# Antibody Fv replacements against a Strongyloidea ELMO domain-containing protein

The target was an ELMO domain-containing protein from Strongyloidea, possibly a single domain of it.

Target sequence (residues unprefixed): MAVVGINITSILVTRLRNGELLESAINVGGYLNAMNKLHRASILEFCKQWKEEKCTVKDCQHVLNRITSLLRHSQQTLLNSS

Starting Fv (heavy chain H:, light chain L:, each numbered sequentially): VH: QVQLQQSGPELEKPGASVKISCKASGYTSEEDATNWVKQSHGKSLEWIGLIVPVYDYISYNQKFRGKATLTVDKSSSTAYMDLLSLTSEDSAVYFCARNNYFRSSFEYWGSGTPVTVSS VL: DIELTQSPAIMSASPGEKVTMTCSASSSDSYMHWYQQKSGTSPKRWIYDDTTLESGVPGRFSGSGSGNSYSLTISSVEAEDDATYYCQQEDDELYTFGSGTKVEIK

Folding the sequences together gives this model.
Amino acid sequence: MAVVGINITSILVTRLRNGELLESAINVGGYLNAMNKLHRASILEFCKQWKEEKCTVKDCQHVLNRITSLLRHSQQTLLNSS
Amino acid sequence: QVQLQQSGPELEKPGASVKISCKASGYTSEEDATNWVKQSHGKSLEWIGLIVPVYDYISYNQKFRGKATLTVDKSSSTAYMDLLSLTSEDSAVYFCARNNYFRSSFEYWGSGTPVTVSS
Amino acid sequence: DIELTQSPAIMSASPGEKVTMTCSASSSDSYMHWYQQKSGTSPKRWIYDDTTLESGVPGRFSGSGSGNSYSLTISSVEAEDDATYYCQQEDDELYTFGSGTKVEIK
């Protein structure tokens, strides 16, 4: 779980540097708040999918890649689904 | 068990557009993606793109951007693909296929929709 | 881009023979999946996650391999195995299929 958390933080920091968190920051009242909420939602979605799809260590990077796609393209829906 | 019912064969003229449908019935997961796959006569399968309704998420094979448009009607569990500006190279059988978005294989396949573009 | 080279393109076999087809990919980190397609029908998932048989698939089928070299083996072919078999991988949300191996049973 710690490795997953670090990877999601890295993804979010990259999106912050690229200016790709603006809409979420406006919607939730600041960049720090947006990063914290998206980080929590991403961890929860990872854990949900890990359990539901009965993933093993071999599946970890694939599930992270899917969460990355959702963070890039579906931030608000990811928050709402979690 | 999920069943995918696709719309019937299409015969169109070059330059036209066509919309084909894929209706899901049976038990489904909310993370299910509907994928579209092209099979030209005597050729392999080509992935066109996917749509994941729960995430309002669409992903296209870059080869098909501008050619295909994916939509879904959540209330009827029906996915659609529009093919634009048809040419003879678009003549193929088009399948819909379903997977959980977090898995990489296609568990369920539709019956296929033949599209023929006349010369 | 993952390009899946599948060999052979066509093979003939007599009932009872062991057949092996191969699938090569440029990506070593993805699962390999296999589909059976009979003439005029939809593909069916046959083997997924490298080695897992789909429900209802006869035990004479097996999947093997790792990295960039994968195989589907039929230990003793039967007439019903006459079909085309496609491999498939996904990498970075690009799903790529093999060119297919057509198995003809004499």

All structures and binding effects described here were predicted computationally, not measured in a laboratory.

## Round 1: H:Y55F, H:Y57N and L:Y95R

The variant was inferior by the score to its parent, the starting design. In CDR-H2, H:Tyr55 had hydrogen-bonded to Glu45 and H:Tyr57 had rested against His73; in CDR-L3, L:Tyr95 had hydrogen-bonded to Arg66. Losing hydroxyls and placing arginine near Arg66 may have hurt, but no reliable pose emerged.

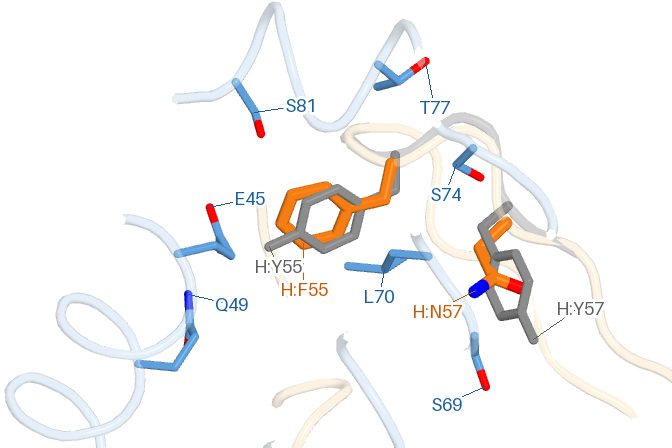
H:Y55F and H:Y57N overlaid on the parent pose near Glu45, Leu70 and Ser74, with old side chains gray, new ones orange and target residues blue. Here and below, any dashes link polar atoms that lie close in one sampled model; some don't hold up in repeat predictions, and the text doesn't count them.

## Round 2: H:E31N, L:T51S and L:E93T

These replacements brought a predicted loss. In CDR-H1, neutral H:Asn31 kept the Gln49 hydrogen bond and escaped repulsion from Glu45 and Glu52, but surrendered the Lys48 salt bridge. L:Thr93 bonded to Arg66 instead of Ser69, while L:51 had no steady contact either way.

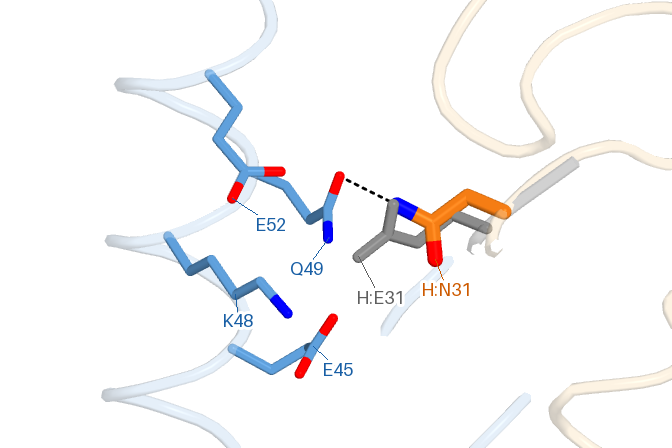
H:E31N beside Glu45, Lys48, Gln49 and Glu52.

## Round 3: H:Y57D and H:Y101W

The modelled interface deteriorated. H:Tyr101 in CDR-H3 had packed against Arg66 and Leu70. Tryptophan may have been too bulky there, and aspartate removed the ring beside His73, but the variant's placement was too uncertain to tell.

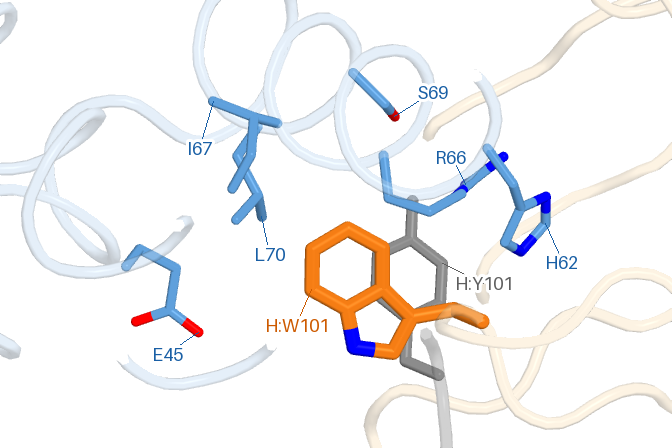
H:Y101W with Arg66, Ser69 and Leu70.

## Round 4: H:Y55H, L:S30Y and L:Y31H

This set gave a predicted gain and became the parent. H:His55 left Glu45 but kept Leu70 and Ser74 and added hydrogen bonds to Thr77. In CDR-L1, L:Tyr30 reached Lys58, Asp59 and His62, where serine had made no steady contact, and L:His31 preserved the Asp59 hydrogen bond. The wider coverage plausibly outweighed H:Glu31 losing its bonds to Lys48 and Gln49.

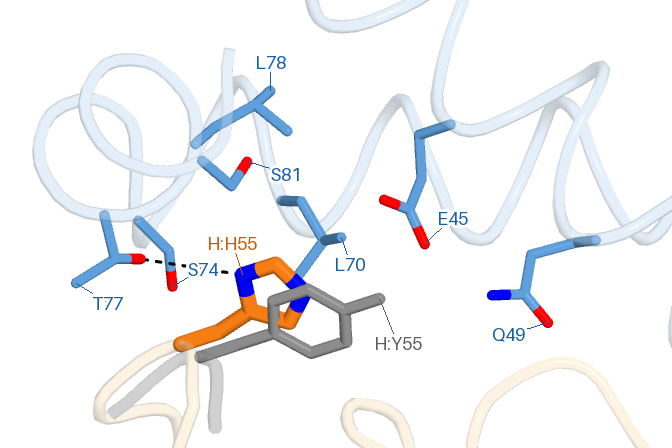
H:Y55H among Glu45, Leu70, Ser74 and Thr77.

## Round 5: H:N100G, H:F102S and L:Y30H

Affinity was expected to fall sharply. H:Phe102 had filled a patch including Val63, Ile67 and Leu70, which small, polar serine could hardly cover. Glycine also removed the H:Asn100 hydrogen bonds to Gln49 and Glu53, and L:30 lost its newly engaged tyrosine. No dependable pose was found.

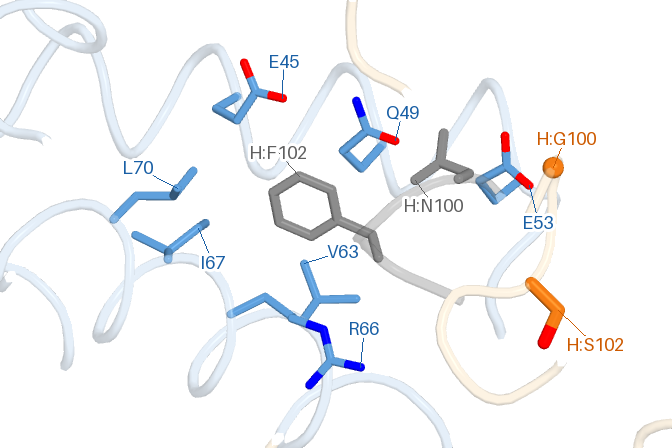
H:F102S and H:N100G overlaid on the parent pose near Glu53, Val63 and Ile67.

## Round 6: H:E31Q, H:H55S and H:D56N

The score was essentially unchanged, and the parent stayed. H:Gln31 removed a like-charge pairing with Glu45, while H:Ser55 retained only Thr77 and H:Asn56 lost that contact. Relieved repulsion may have offset the thinner packing.

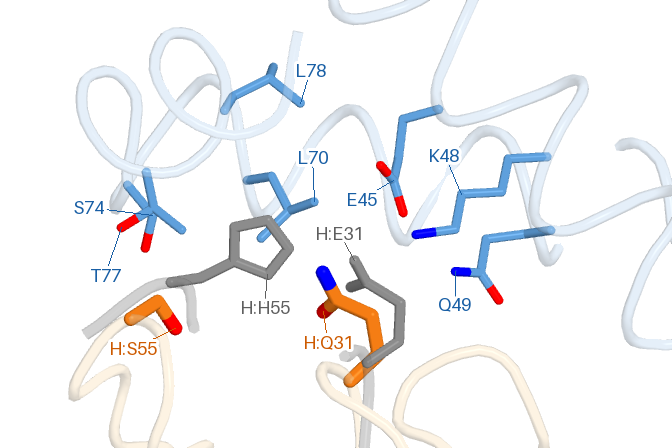
H:H55S and H:E31Q with Glu45, Gln49, Leu70 and Thr77.

## Round 7: H:Y57V and H:N100H

The modelled interface improved, and both replacements were carried forward. H:His100 held Glu53 through packing and a hydrogen bond, though it dropped Gln49. The smaller H:Val57 left His73 and only grazed Leu70 and Ser74. H:Glu31 regained Lys48 and Gln49 as H:Glu30 lost Lys48, so the benefit may have come from resettling of the loops.

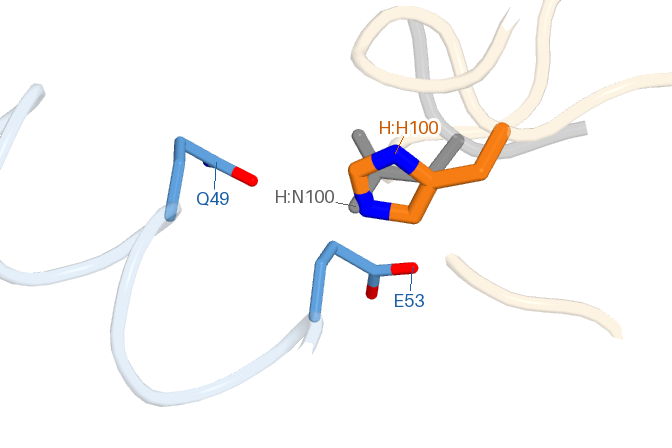
H:N100H beside Gln49 and Glu53.

## Round 8: H:E31N and L:D50N

A large predicted loss followed. Each replacement exchanged an acid for an amide and erased a salt bridge: H:31 with Lys48, and L:50 in CDR-L2 with Lys58. L:His31 also stopped packing against Lys58. Charge pairing with these lysines probably mattered, although their contributions were not separated.

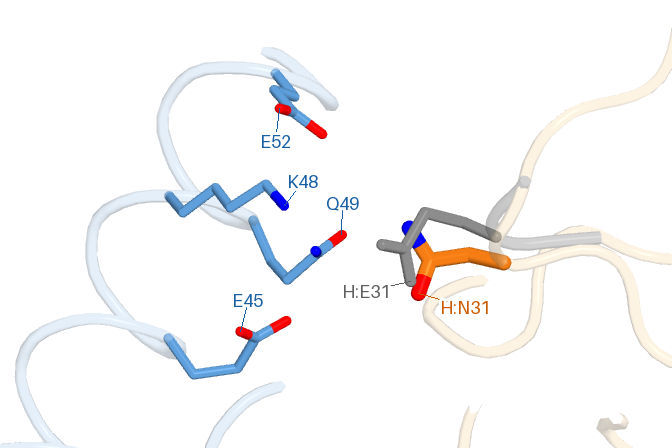
H:E31N near Glu45, Lys48 and Gln49.

## Round 9: H:H100G and H:S104Q

The variant was far inferior by the score and could not be placed reliably. Glycine removed the side chain holding Glu53 and may have loosened CDR-H3. Glutamine added bulk where H:Ser104 had only brushed His62.

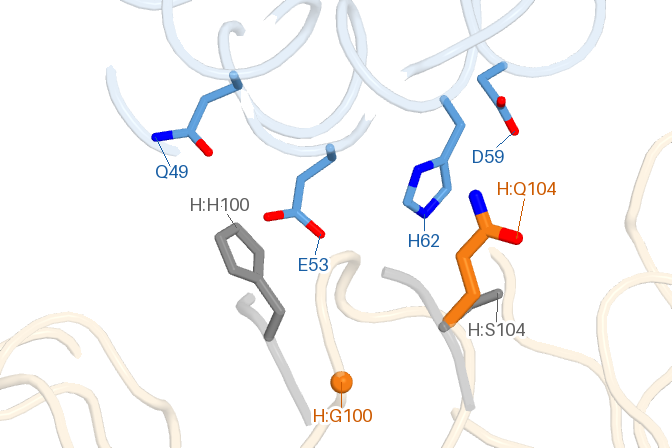
H:H100G and H:S104Q overlaid on the parent pose near Glu53 and His62.

## Round 10: H:V54I, H:F102Y and L:E93D

The modelled interface deteriorated markedly. H:Tyr102 kept the phenylalanine's packing and added a Glu45 hydrogen bond, L:Asp93 traded Ser69 for an Arg66 salt bridge, and H:Ile54 remained peripheral. However, H:Glu31 lost Lys48 and Gln49, and H:Asp56 lost its Thr77 hydrogen bond. Burying a hydroxyl may have been costly, but the contacts did not explain so large a drop.

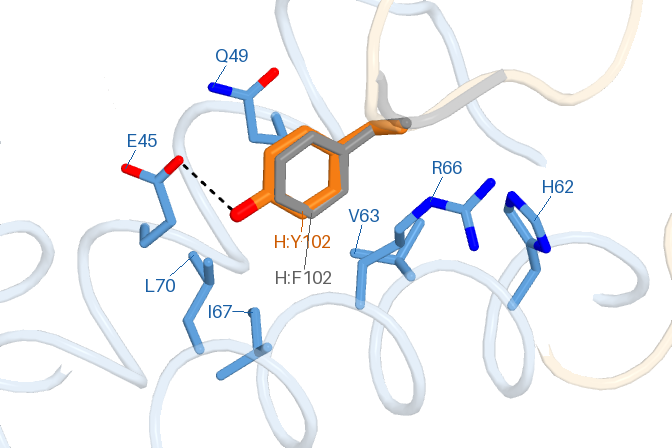
H:F102Y among Glu45, Gln49, Val63, Arg66 and Ile67.

## Round 11: H:V54P and H:R103Q

This pair was expected to reduce affinity substantially. H:Arg103 in CDR-H3 had lain against Glu53 and formed a salt bridge with Asp59. Neutral glutamine only hydrogen-bonded to Glu53, which H:His100 ceased to do. Lost charge was the likelier cause, although proline, still marginal at Thr77, could have strained CDR-H2.

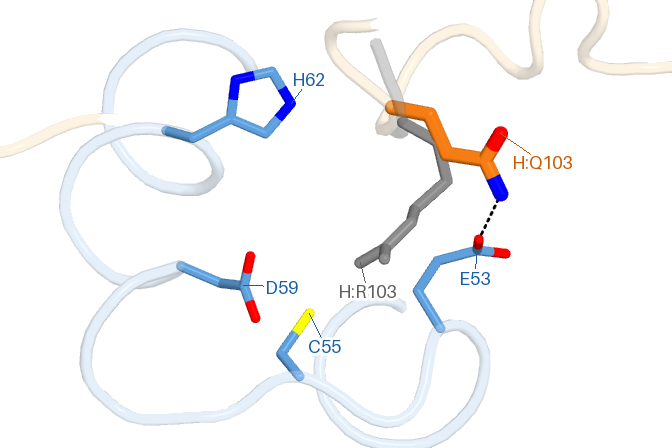
H:R103Q with Glu53, Asp59 and His62.

## Round 12: H:Y101D, L:E90S and L:Y95F

The predicted loss was large, and the pose was unresolved. All three original residues had engaged Arg66: H:Tyr101 by packing and a backbone bond, L:Glu90 by a salt bridge, and L:Tyr95 by a hydrogen bond. Removing the ring, charge and hydroxyl together probably dismantled that network.

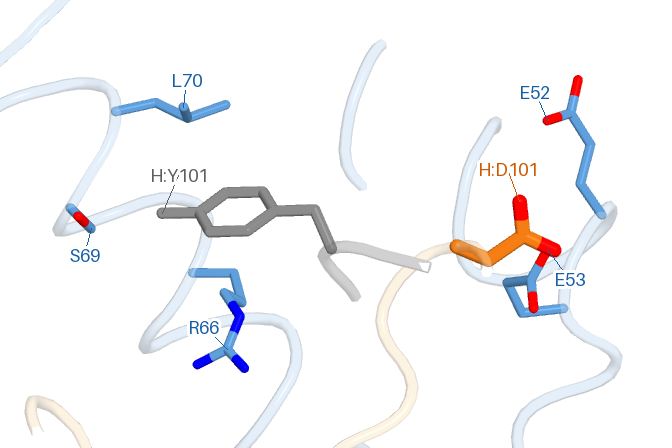
H:Y101D overlaid on the parent pose near Arg66, Ser69 and Leu70.

## Round 13: H:D56T, L:Y30I and L:E93Y

The variant scored about level with the parent and was not kept. H:Thr56 bonded to the His73 backbone instead of Thr77, and L:Tyr93 exchanged the Ser69 bond for packing against Arg66. L:Tyr30 had become marginal, as was its replacement. Extra H:His55 packing may have balanced the loss of H:Glu31's bonds.

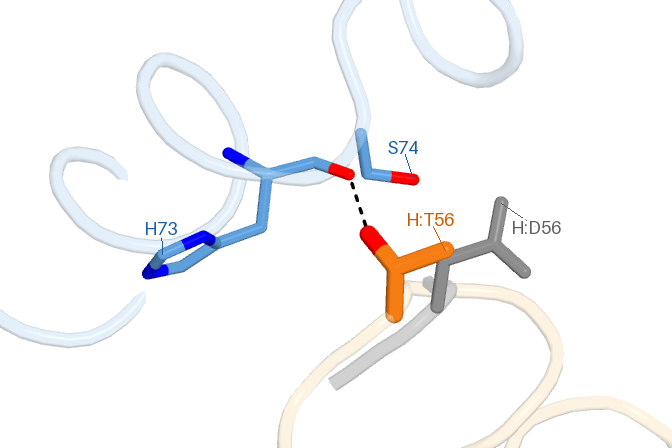
H:D56T near His73 and Ser74, with the parent overlaid on the new pose.

## Round 14: H:R103F, H:S104G and L:Y30H

By the score, this combination was greatly inferior, and it yielded no trustworthy pose. Phenylalanine could not replace the arginine's salt bridge to Asp59, consistent with round 11. The other two positions had made only glancing contacts, though glycine may have added unwanted flexibility.

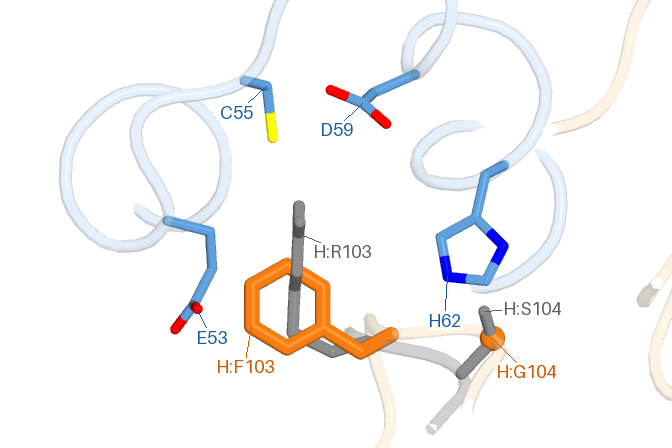
H:R103F and H:S104G with Glu53, Asp59 and His62.

## Round 15: H:D56K, L:D92S and L:L94R

These replacements were expected to enhance affinity and formed the next parent. In CDR-L3, L:Ser92 hydrogen-bonded to Asn65, which aspartate had scarcely reached. H:Lys56 gave up the Thr77 bond, and L:94 still had no steady contact. The new bond or the Fv's more positive charge may have helped; neither was isolated.

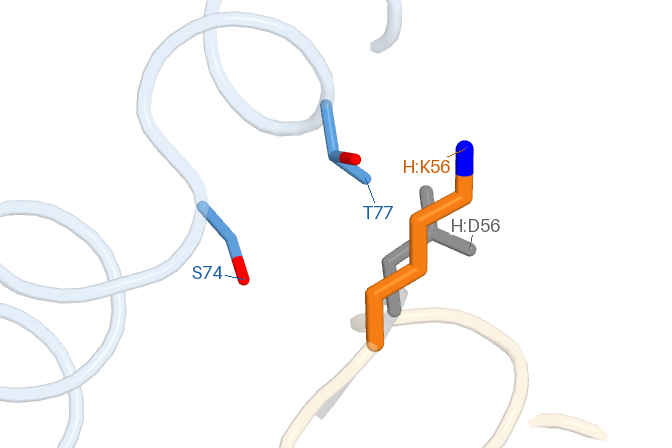
H:D56K beside Ser74 and Thr77.

## Round 16: H:R103K and L:H31Y

The result was a steep predicted loss. H:Lys103 kept the Asp59 salt bridge and Glu53 packing, but its backbone no longer bonded to Arg66. Restored L:Tyr31 bonded to Thr56 instead of Asp59, and framework L:Tyr70 lost its Lys58 hydrogen bond. Preserving charge did not protect this pair, suggesting that geometry mattered too.

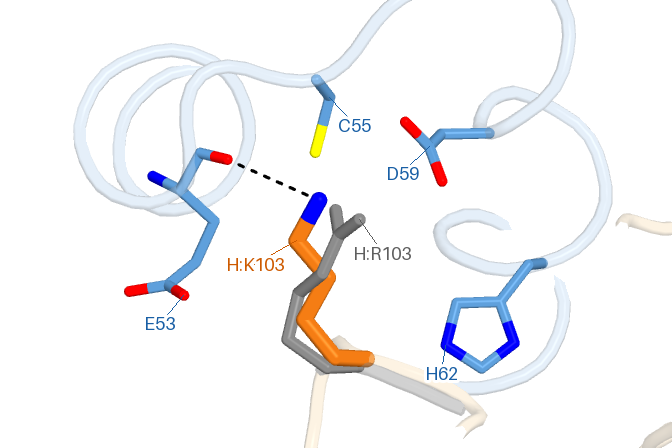
H:R103K with Glu53, Cys55 and Asp59.

## Round 17: L:D50N, L:E90S and L:D91M

The modelled interface deteriorated severely, and the Fv adopted a different pose. L:Asn50 lost the Lys58 salt bridge, while L:Ser90 lost both the Arg66 bridge and the His62 hydrogen bond. L:Ser90 and L:Met91 only skimmed the His73 region. The two lost bridges had probably helped orient the light chain.

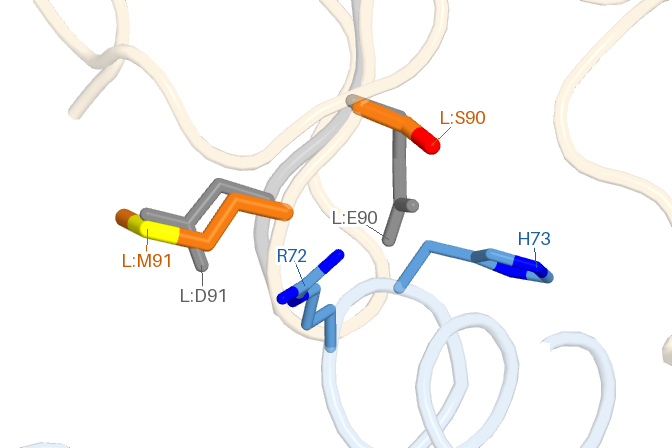
L:E90S and L:D91M near Arg72 and His73, with the parent overlaid on the new pose.

## The resulting design and the target's preferences

The best design came from round 15 and combined the replacements of rounds 4, 7 and 15. It was far superior to the start by the score, with moderate confidence in its predicted interface.

Final Fv: VH: QVQLQQSGPELEKPGASVKISCKASGYTSEEDATNWVKQSHGKSLEWIGLIVPVHKVISYNQKFRGKATLTVDKSSSTAYMDLLSLTSEDSAVYFCARNHYFRSSFEYWGSGTPVTVSS VL: DIELTQSPAIMSASPGEKVTMTCSASSSDYHMHWYQQKSGTSPKRWIYDDTTLESGVPGRFSGSGSGNSYSLTISSVEAEDDATYYCQQEDSERYTFGSGTKVEIK

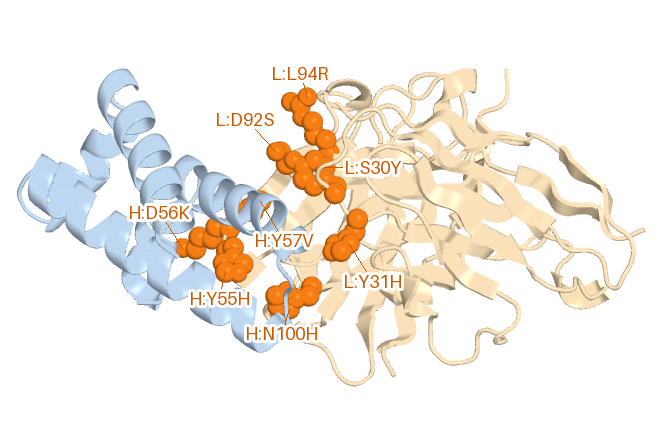
The final complex, with the target pale blue, the Fv pale orange and side chains differing from the start as orange spheres.

Because replacements always came in groups, preferences at single positions remained inferences. On this largely helical site, the predictions favored an aromatic center: H:Phe102 against Val63 and Ile67, and H:Tyr101 against Arg66. Around it, they favored complementary charges, with H:Arg103 facing Asp59, L:Asp50 facing Lys58 and L:Glu90 facing Arg66. The H:Glu31 bridge to Lys48 appeared more dispensable.

The predictions also favored hydrogen-bonding rings: H:His100 at Glu53, L:His31 at Asp59, L:Tyr95 at Arg66, and L:Tyr30 at Asn65, alongside the small L:Ser92. H:His55 covered Leu70, while neighboring H:56 tolerated varied side chains.

They disfavored variants that neutralized L:50 or L:90, put glycine at H:100, or replaced H:Tyr101, H:Phe102 or H:Arg103, even with close chemical relatives.